# Fitting an antibody to a mixed surface on dihydrofolate reductase

This site on bacterial dihydrofolate reductase poses a problem of mixed chemistry. Arginines, lysines and acidic residues lie beside exposed hydrophobic side chains and loop backbone, so a binder must cover nonpolar surface while replacing the water it strips from polar groups. Every structure and binding effect here is a computer prediction, not a measurement.

Target sequence: MKISLVVAMADNRVIGKDNKMPWHLPDELQYFKKITLGKPIVMGRRTFESIGRPLPGRKNIVLSRRTDRSENQDSQVVWVSGVQQAIAAAGPVEELMIIGGGKIYEKFLPLADRLYVTKIELNVEGDTYFPDYHQVADWQEIERQNFAADERNSHNFSTLIFDRVS

Starting antibody Fv: VH: QVQLQQSGDDLVKPGASVKLSCKASGYTSTDYFMDWIKQRPGQGLEWIGRIVSYSGNTYYNEIFKGKATLTVDISSSTAYIQLSSLSSEDSAVYFCARYNTEGLNDVYWGQGTSVTVSS VL: DIQMTQSPASLSASVGETVTITCRTSGDVLEVLAWYQQKQGKSPQLLVYNADNLADGVPSRFSGSGSVTQYTLKISSLQPEDFGNYYCQHLFGQPFTFGGGTKVEIK

Co-folded model of the target and the binder:
């Protein structure tokens, strides 16, 4: 099973401010949907609480210290208390998608096999950051797509895929 | 069979505060999201904010920060909204809406509470 | 914040007609979109969740569709009890904003 992190970040690795993304890029959200649909996703409690409903078409795994929740194996939402429980809850799948926030990225980055990184050409203040992934492992860029700003997307951005080099 | 009973309608003076309640009855989980929604006469629906029963965390629409304060009492299955510094623009029906944290399709609405701010 | 543009603001139709209400979002809401019916003086009632899933107990003449930024509620064979107001709401990321509403009147 491949463990993959999915992140959109501005310059200086900003991923959020006040529990919100500090940008709005429709084509980036389309990319997020494309790469996560049909795969189990792992998120932190605060990310789940800020979503109105579980994301459709994906098994939603929520990582929280709280473990006394009712378990329904047919539920589209599974609550887990740790990294190993999240991996077990994913089941027999080829890829597990880690979607944030910042503390969740920190817990999974040491185990990650792949990064799906969107880099947005924007310098913005934030209070939540993606870890410095170059300090954790060696990464090989295996794919890059560049997108220019247009009527719908106010900033240039790039989607990148990195694989961990052993 | 979850039912949400909201507190009775209120007539209040400008500048005052009011605290509205929303009590759940029937079989219910202790883990839920409670949203509050405002509707002025003849107008549409405005999302005020959300409170999470098991953490007490609150999330507010920016335009209601400082106006609305959400609280919950898990032991009585009751959620509250306090509205401060009332003005005529706060005259509205206020609904509570309860979501299970595990479901995709269930939301339960209270009957609404009408708040009228007198001149 | 995601802005929700609902159209038309009002419509009149005869019993038996098919009507369509549209909700456009200013950004992708990943199909996390709901439709509600509100009769005058009542609380809203869920009709559709996640864009195309019919809520329990809702007649099959109601259907939802759409993706990305454009969503549609269709009412086939309109009945007298279907008049009232209809709202969309996205539930992807806070704030969970509503559309402006559509008043459906029976001729």

Numbering is sequential along each chain. Binder residues are marked VH or VL, and unmarked residues belong to the target. Each trial edits the baseline, the best design so far.

## CDR-H3 and CDR-L3

In the variant carrying VH T101->P and VH N105->S, the binder's predicted hold is about unchanged. Proline gives up threonine's hydrogen bond to R69, while serine, like the asparagine before it, only grazes R53. New hydrogen bonds from VH S55 and VH E102 may offset the loss.

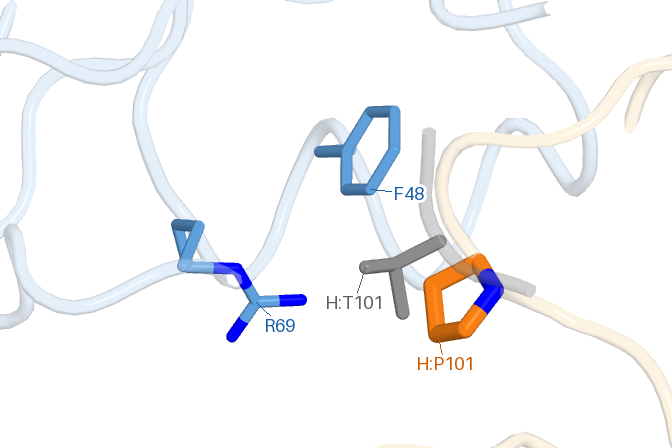
VH T101->P near F48 and R69, with the old side chain gray, the new one orange and target residues blue. These views use one predicted model apiece and draw its polar contacts as dashes; the discussion ignores those that don't recur across predictions.

Next, VH E102->A with VL L91->T versus the baseline: equivalent in the prediction. Alanine loses a backbone hydrogen bond to S75. Threonine keeps leucine's contacts with G52 and R53 and adds a hydrogen bond to R53, for no net gain.

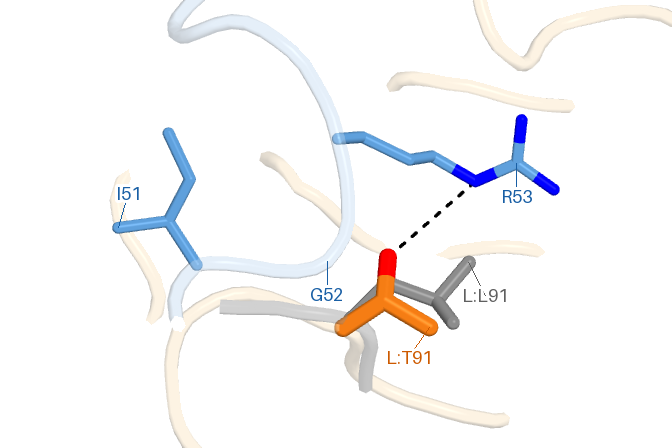
VL L91->T beside I51, G52 and R53.

## CDR-H2 and the light-chain loops

As a result of VH N57->L, predicted affinity decreases sharply, and no reliable bound structure emerges. The asparagine in CDR-H2 hydrogen-bonds to E49. Leucine cannot, and probably crowds that carboxylate without replacing its polar partner.

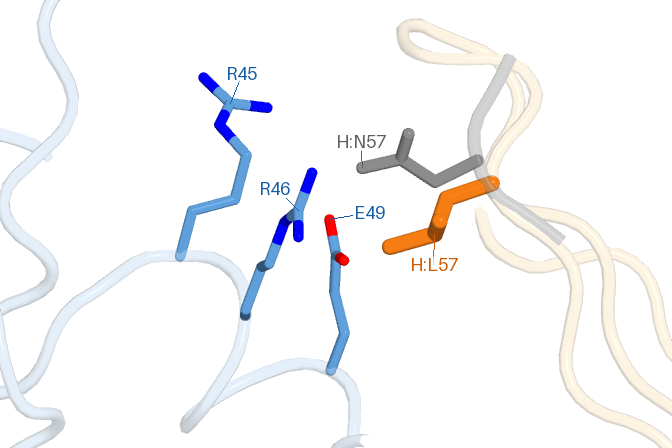
VH N57->L near R45, R46 and E49.

Given VL L91->D, the model expects essentially unaltered binding. Aspartate forms a salt bridge with R53 but loses leucine's packing on G52 and backbone bond to R53, while VL F92 and VL G93 engage I51. The cost of desolvating the charges may cancel their attraction.

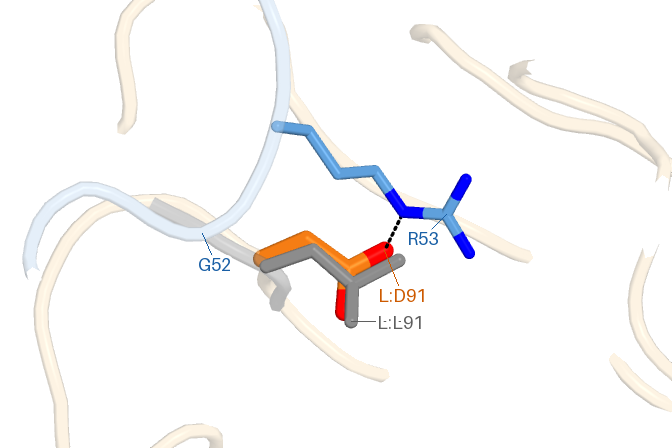
VL L91->D beside G52 and R53.

In the variant with VH S55->L, VH T101->E and VL Y49->D, the predicted hold is weaker. Originally the serine brushes R45 and E49, the threonine bonds to R69, and the framework tyrosine brushes R53. The variant's placement is uncertain, so no single edit can be blamed.

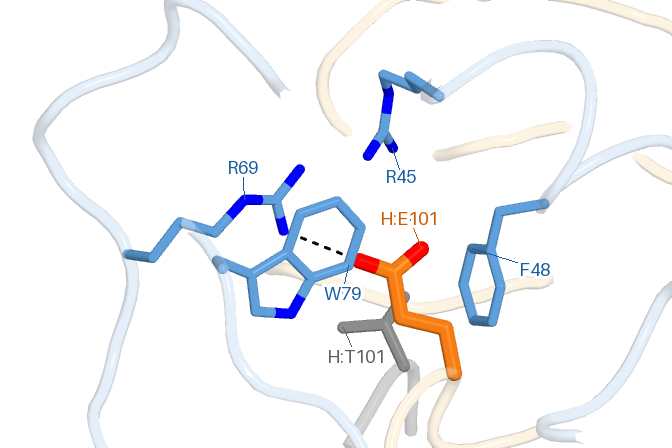
VH T101->E amid R45, F48, R69 and W79.

VH N57->Q with VL D28->L, set against the baseline, is computed to be equivalent. Glutamine hydrogen-bonds to R46 instead of E49, and leucine turns a glancing CDR-L1 contact into packing on P26, L29 and Q30. Compared with VH N57->L, this suggests that polarity at VH 57 matters more than the exact partner.

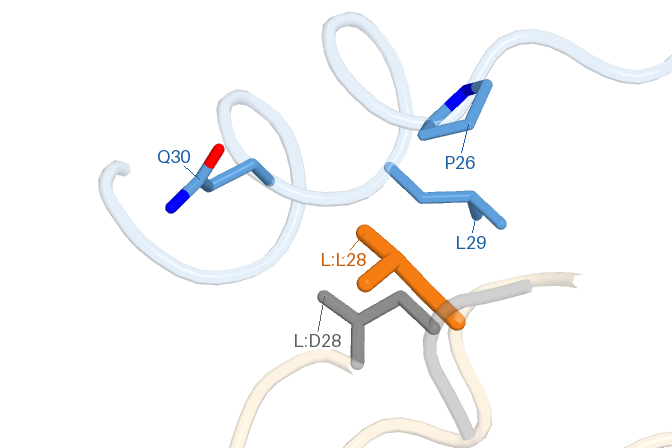
VL D28->L beside P26, L29 and Q30.

## The CDR-H3 tip and CDR-L1

With VH E102->N, predicted affinity increases, and this design becomes the baseline. Glutamate's backbone bond to S75 gives way to asparagine packing on N72. VL F92 and VL G93 engage I51 as VL L91 loses contacts. A neutral amide may suit a loop that already carries the acidic E71 and D74, though charge removal cannot be everything, since the alanine variant showed no gain.

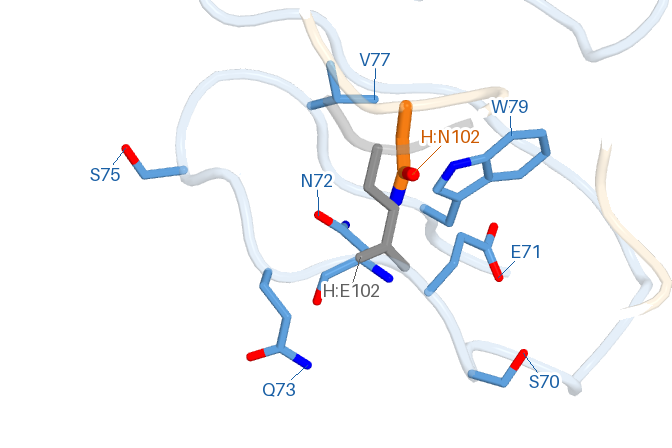
VH E102->N among S70, E71, N72, S75 and W79.

Given VH V52->P, VH L104->V and VL L30->R, the model expects greatly diminished binding and cannot settle on a complex. The original residues pack against E49, D74, and F32 and K33, respectively. Proline may distort CDR-H2, or arginine may repel K33, but the trial cannot separate these effects.

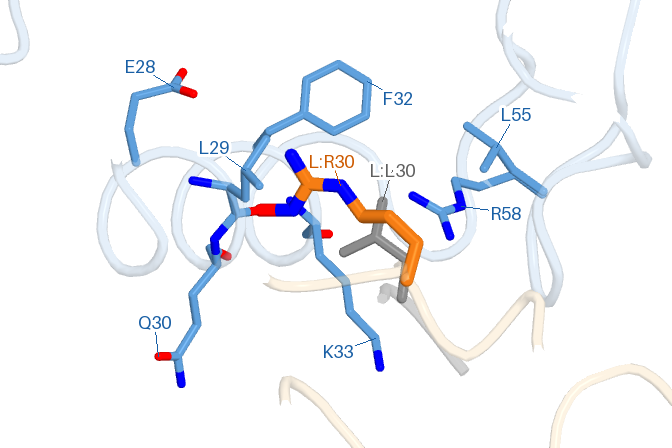
VL L30->R near L29, F32, K33 and L55.

In the VL D28->R variant, the modelled hold is weaker. In the current baseline, the aspartate forms a salt bridge with K33. Arginine instead packs on P26, L29 and Q30 and hydrogen-bonds to Q30, while CDR-L3 loses contacts with I51. Since leucine was tolerated earlier, positive charge near K33 is a likelier problem than the missing acid alone.

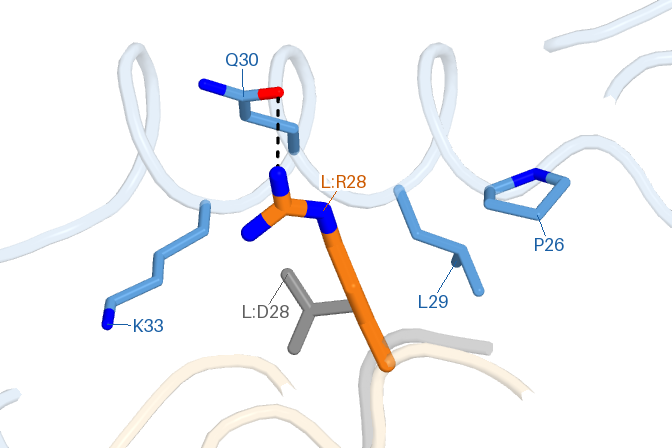
VL D28->R near P26, L29, Q30 and K33.

VH L104->N plus VL V32->L versus the baseline: predicted to be stronger, so both edits carry forward. At VH 104, leucine packed on D74 and bonded to R53 through backbone. Asparagine packs on R53 and hydrogen-bonds to it and to the P54 backbone. VL L32 keeps valine's packing on R53 and P56, perhaps filling the space better. Either edit could supply the gain.

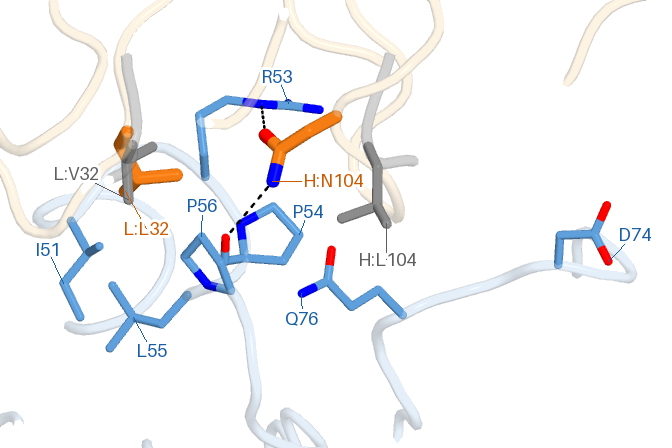
VL V32->L and VH L104->N around R53, P54, P56 and D74.

## Aromatic and charged contacts

Following VH Y54->N, VL L30->G and VL L91->I, computed affinity falls steeply, with no trustworthy arrangement of the complex. The tyrosine had packed on R45, R66 and W79 and bonded to E49. VL L30 had covered F32, K33 and L55, and VL L91 had rested on R53. Shrinking two broadly contacting side chains plausibly removes too much buried surface, although isoleucine may contribute.

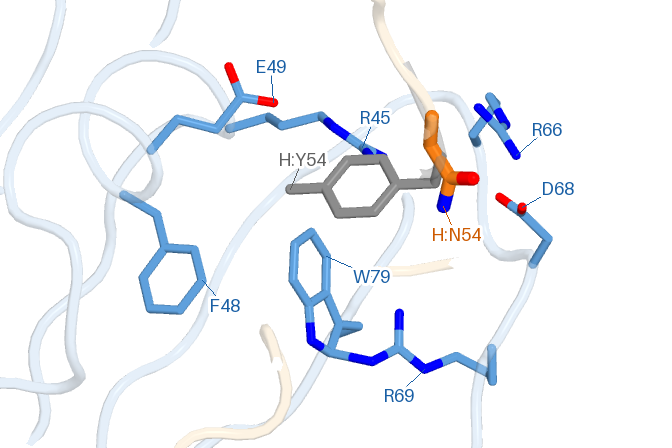
VH Y54->N near R45, E49, R66 and W79.

Given VH Y99->E and VH N102->L, binding is expected to diminish. Glutamate keeps tyrosine's packing on R53 and adds a salt bridge, but VH G103 and VH N104 lose their hydrogen bonds to that arginine. Leucine retains a backbone bond to Q76 while losing asparagine's contacts with V77 and W79. The salt bridge apparently cannot pay for the disrupted network.

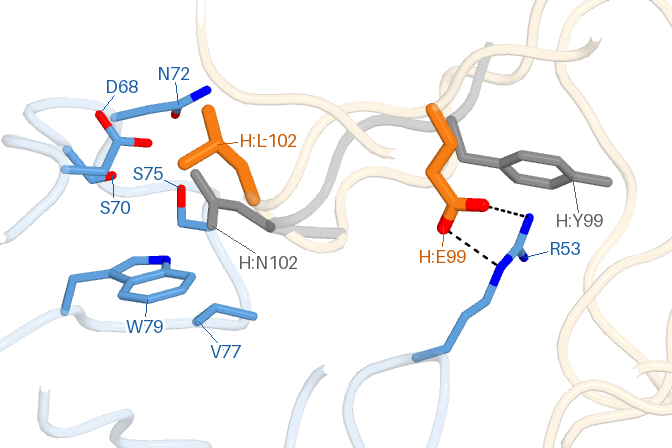
VH N102->L and VH Y99->E, with R53, V77 and W79.

In the variant combining VH S55->Q, VH N104->R and VL F96->Y, the predicted hold is much weaker, and its geometry is unresolved. The serine lay lightly against R45 and E49, the asparagine bonded to R53 and P54, and the phenylalanine packed on G52. An arginine facing R53 is a plausible culprit, but all three edits add bulk.

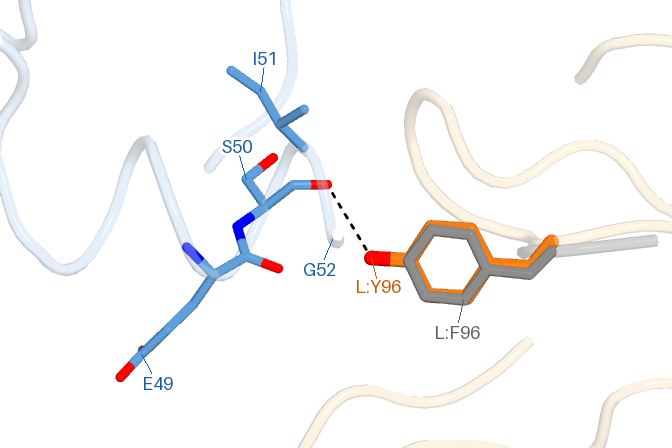
VL F96->Y near E49, S50, I51 and G52.

VH D31->V with VL L91->I, against the baseline, is predicted to be far weaker. Valine in CDR-H1 packs on R69 and E71 but forfeits aspartate's salt bridges with R66 and R69. Isoleucine packs on R53 as leucine did. The lost charge pairing is the likelier cause, though isoleucine is never tested alone.

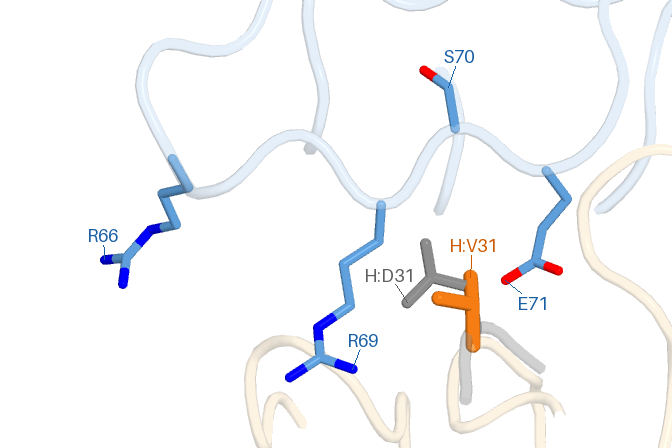
VH D31->V beside R66, R69 and E71.

## CDR-H3 and the edge of CDR-H2

After VH N100->L, predicted affinity holds. Both residues bond to R53 through their backbone, which may explain the tolerance. Nearby, VH N102 and VH G103 lose hydrogen bonds, while VH T101 gains one to W79 and VH F33 and VH Y54 add packing.

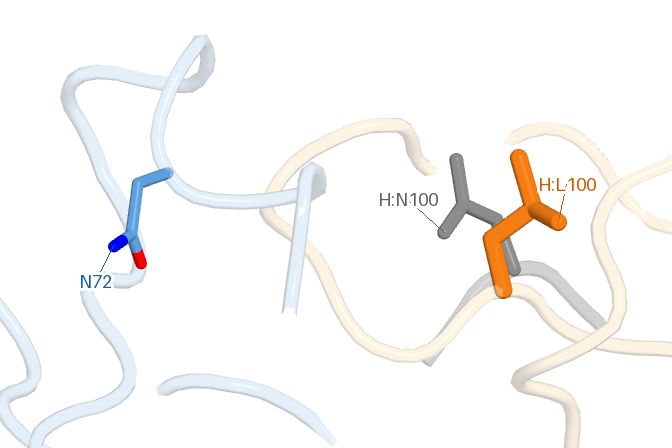
VH N100->L near N72.

Given VH Y59->I, VH T101->V and VH G103->T, the model expects improved binding, and all three are kept. Isoleucine gives up tyrosine's hydrogen bond and packing with E49. Valine, like threonine, only skims the surface around F48 and P54. VH T103 keeps glycine's backbone bond to R53 and adds packing on D74, while VH Y54 gains R69. The added packing may help, but the contacts do not single out an edit.

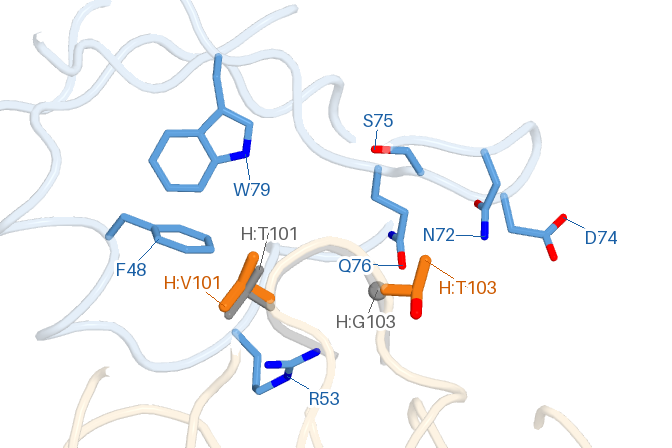
VH G103->T and VH T101->V among F48, R53, D74 and W79.

## What the target wants

This last baseline is the best design overall, predicted to bind far better than the start, with a confidently modelled interface. It carries VH Y59->I, VH T101->V, VH E102->N, VH G103->T, VH L104->N and VL V32->L.

Final design: VH: QVQLQQSGDDLVKPGASVKLSCKASGYTSTDYFMDWIKQRPGQGLEWIGRIVSYSGNTIYNEIFKGKATLTVDISSSTAYIQLSSLSSEDSAVYFCARYNVNTNNDVYWGQGTSVTVSS VL: DIQMTQSPASLSASVGETVTITCRTSGDVLELLAWYQQKQGKSPQLLVYNADNLADGVPSRFSGSGSVTQYTLKISSLQPEDFGNYYCQHLFGQPFTFGGGTKVEIK

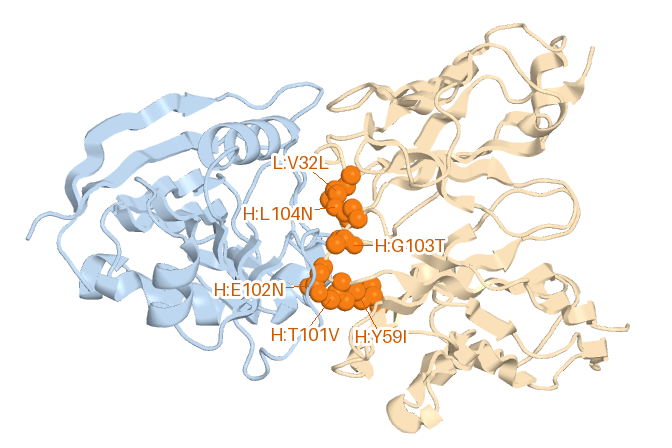
The final complex, with the target pale blue, the binder pale orange and side chains that differ from the start as orange spheres.

The predictions favor neutral hydrogen-bonding residues at the CDR-H3 tip: VH N102 against the stretch from S70 to W79, and VH T103 and VH N104 around R53. E49 appears best served by a polar amide at VH 57 and the tyrosine at VH 54. Acids belong where they already meet basic residues, with VH D31 facing R66 and R69, and VL D28 and VL E31 facing K33. Hydrophobic side chains at VL 30, VL 32 and VL 92 cover L29, F32, I51, L55 and P56. VH 100 tolerates leucine, and VL 91 accepts threonine or aspartate.

The predictions argue most directly against leucine at VH 57 and arginine at VL 28. Combined edits also caution against removing the acid at VH 31, shrinking VH Y54 or VL L30, and placing arginine opposite K33 or R53. Neither new salt bridge to R53 came with a predicted gain, so preserving the hydrogen bonds around that arginine looks more useful than adding charge.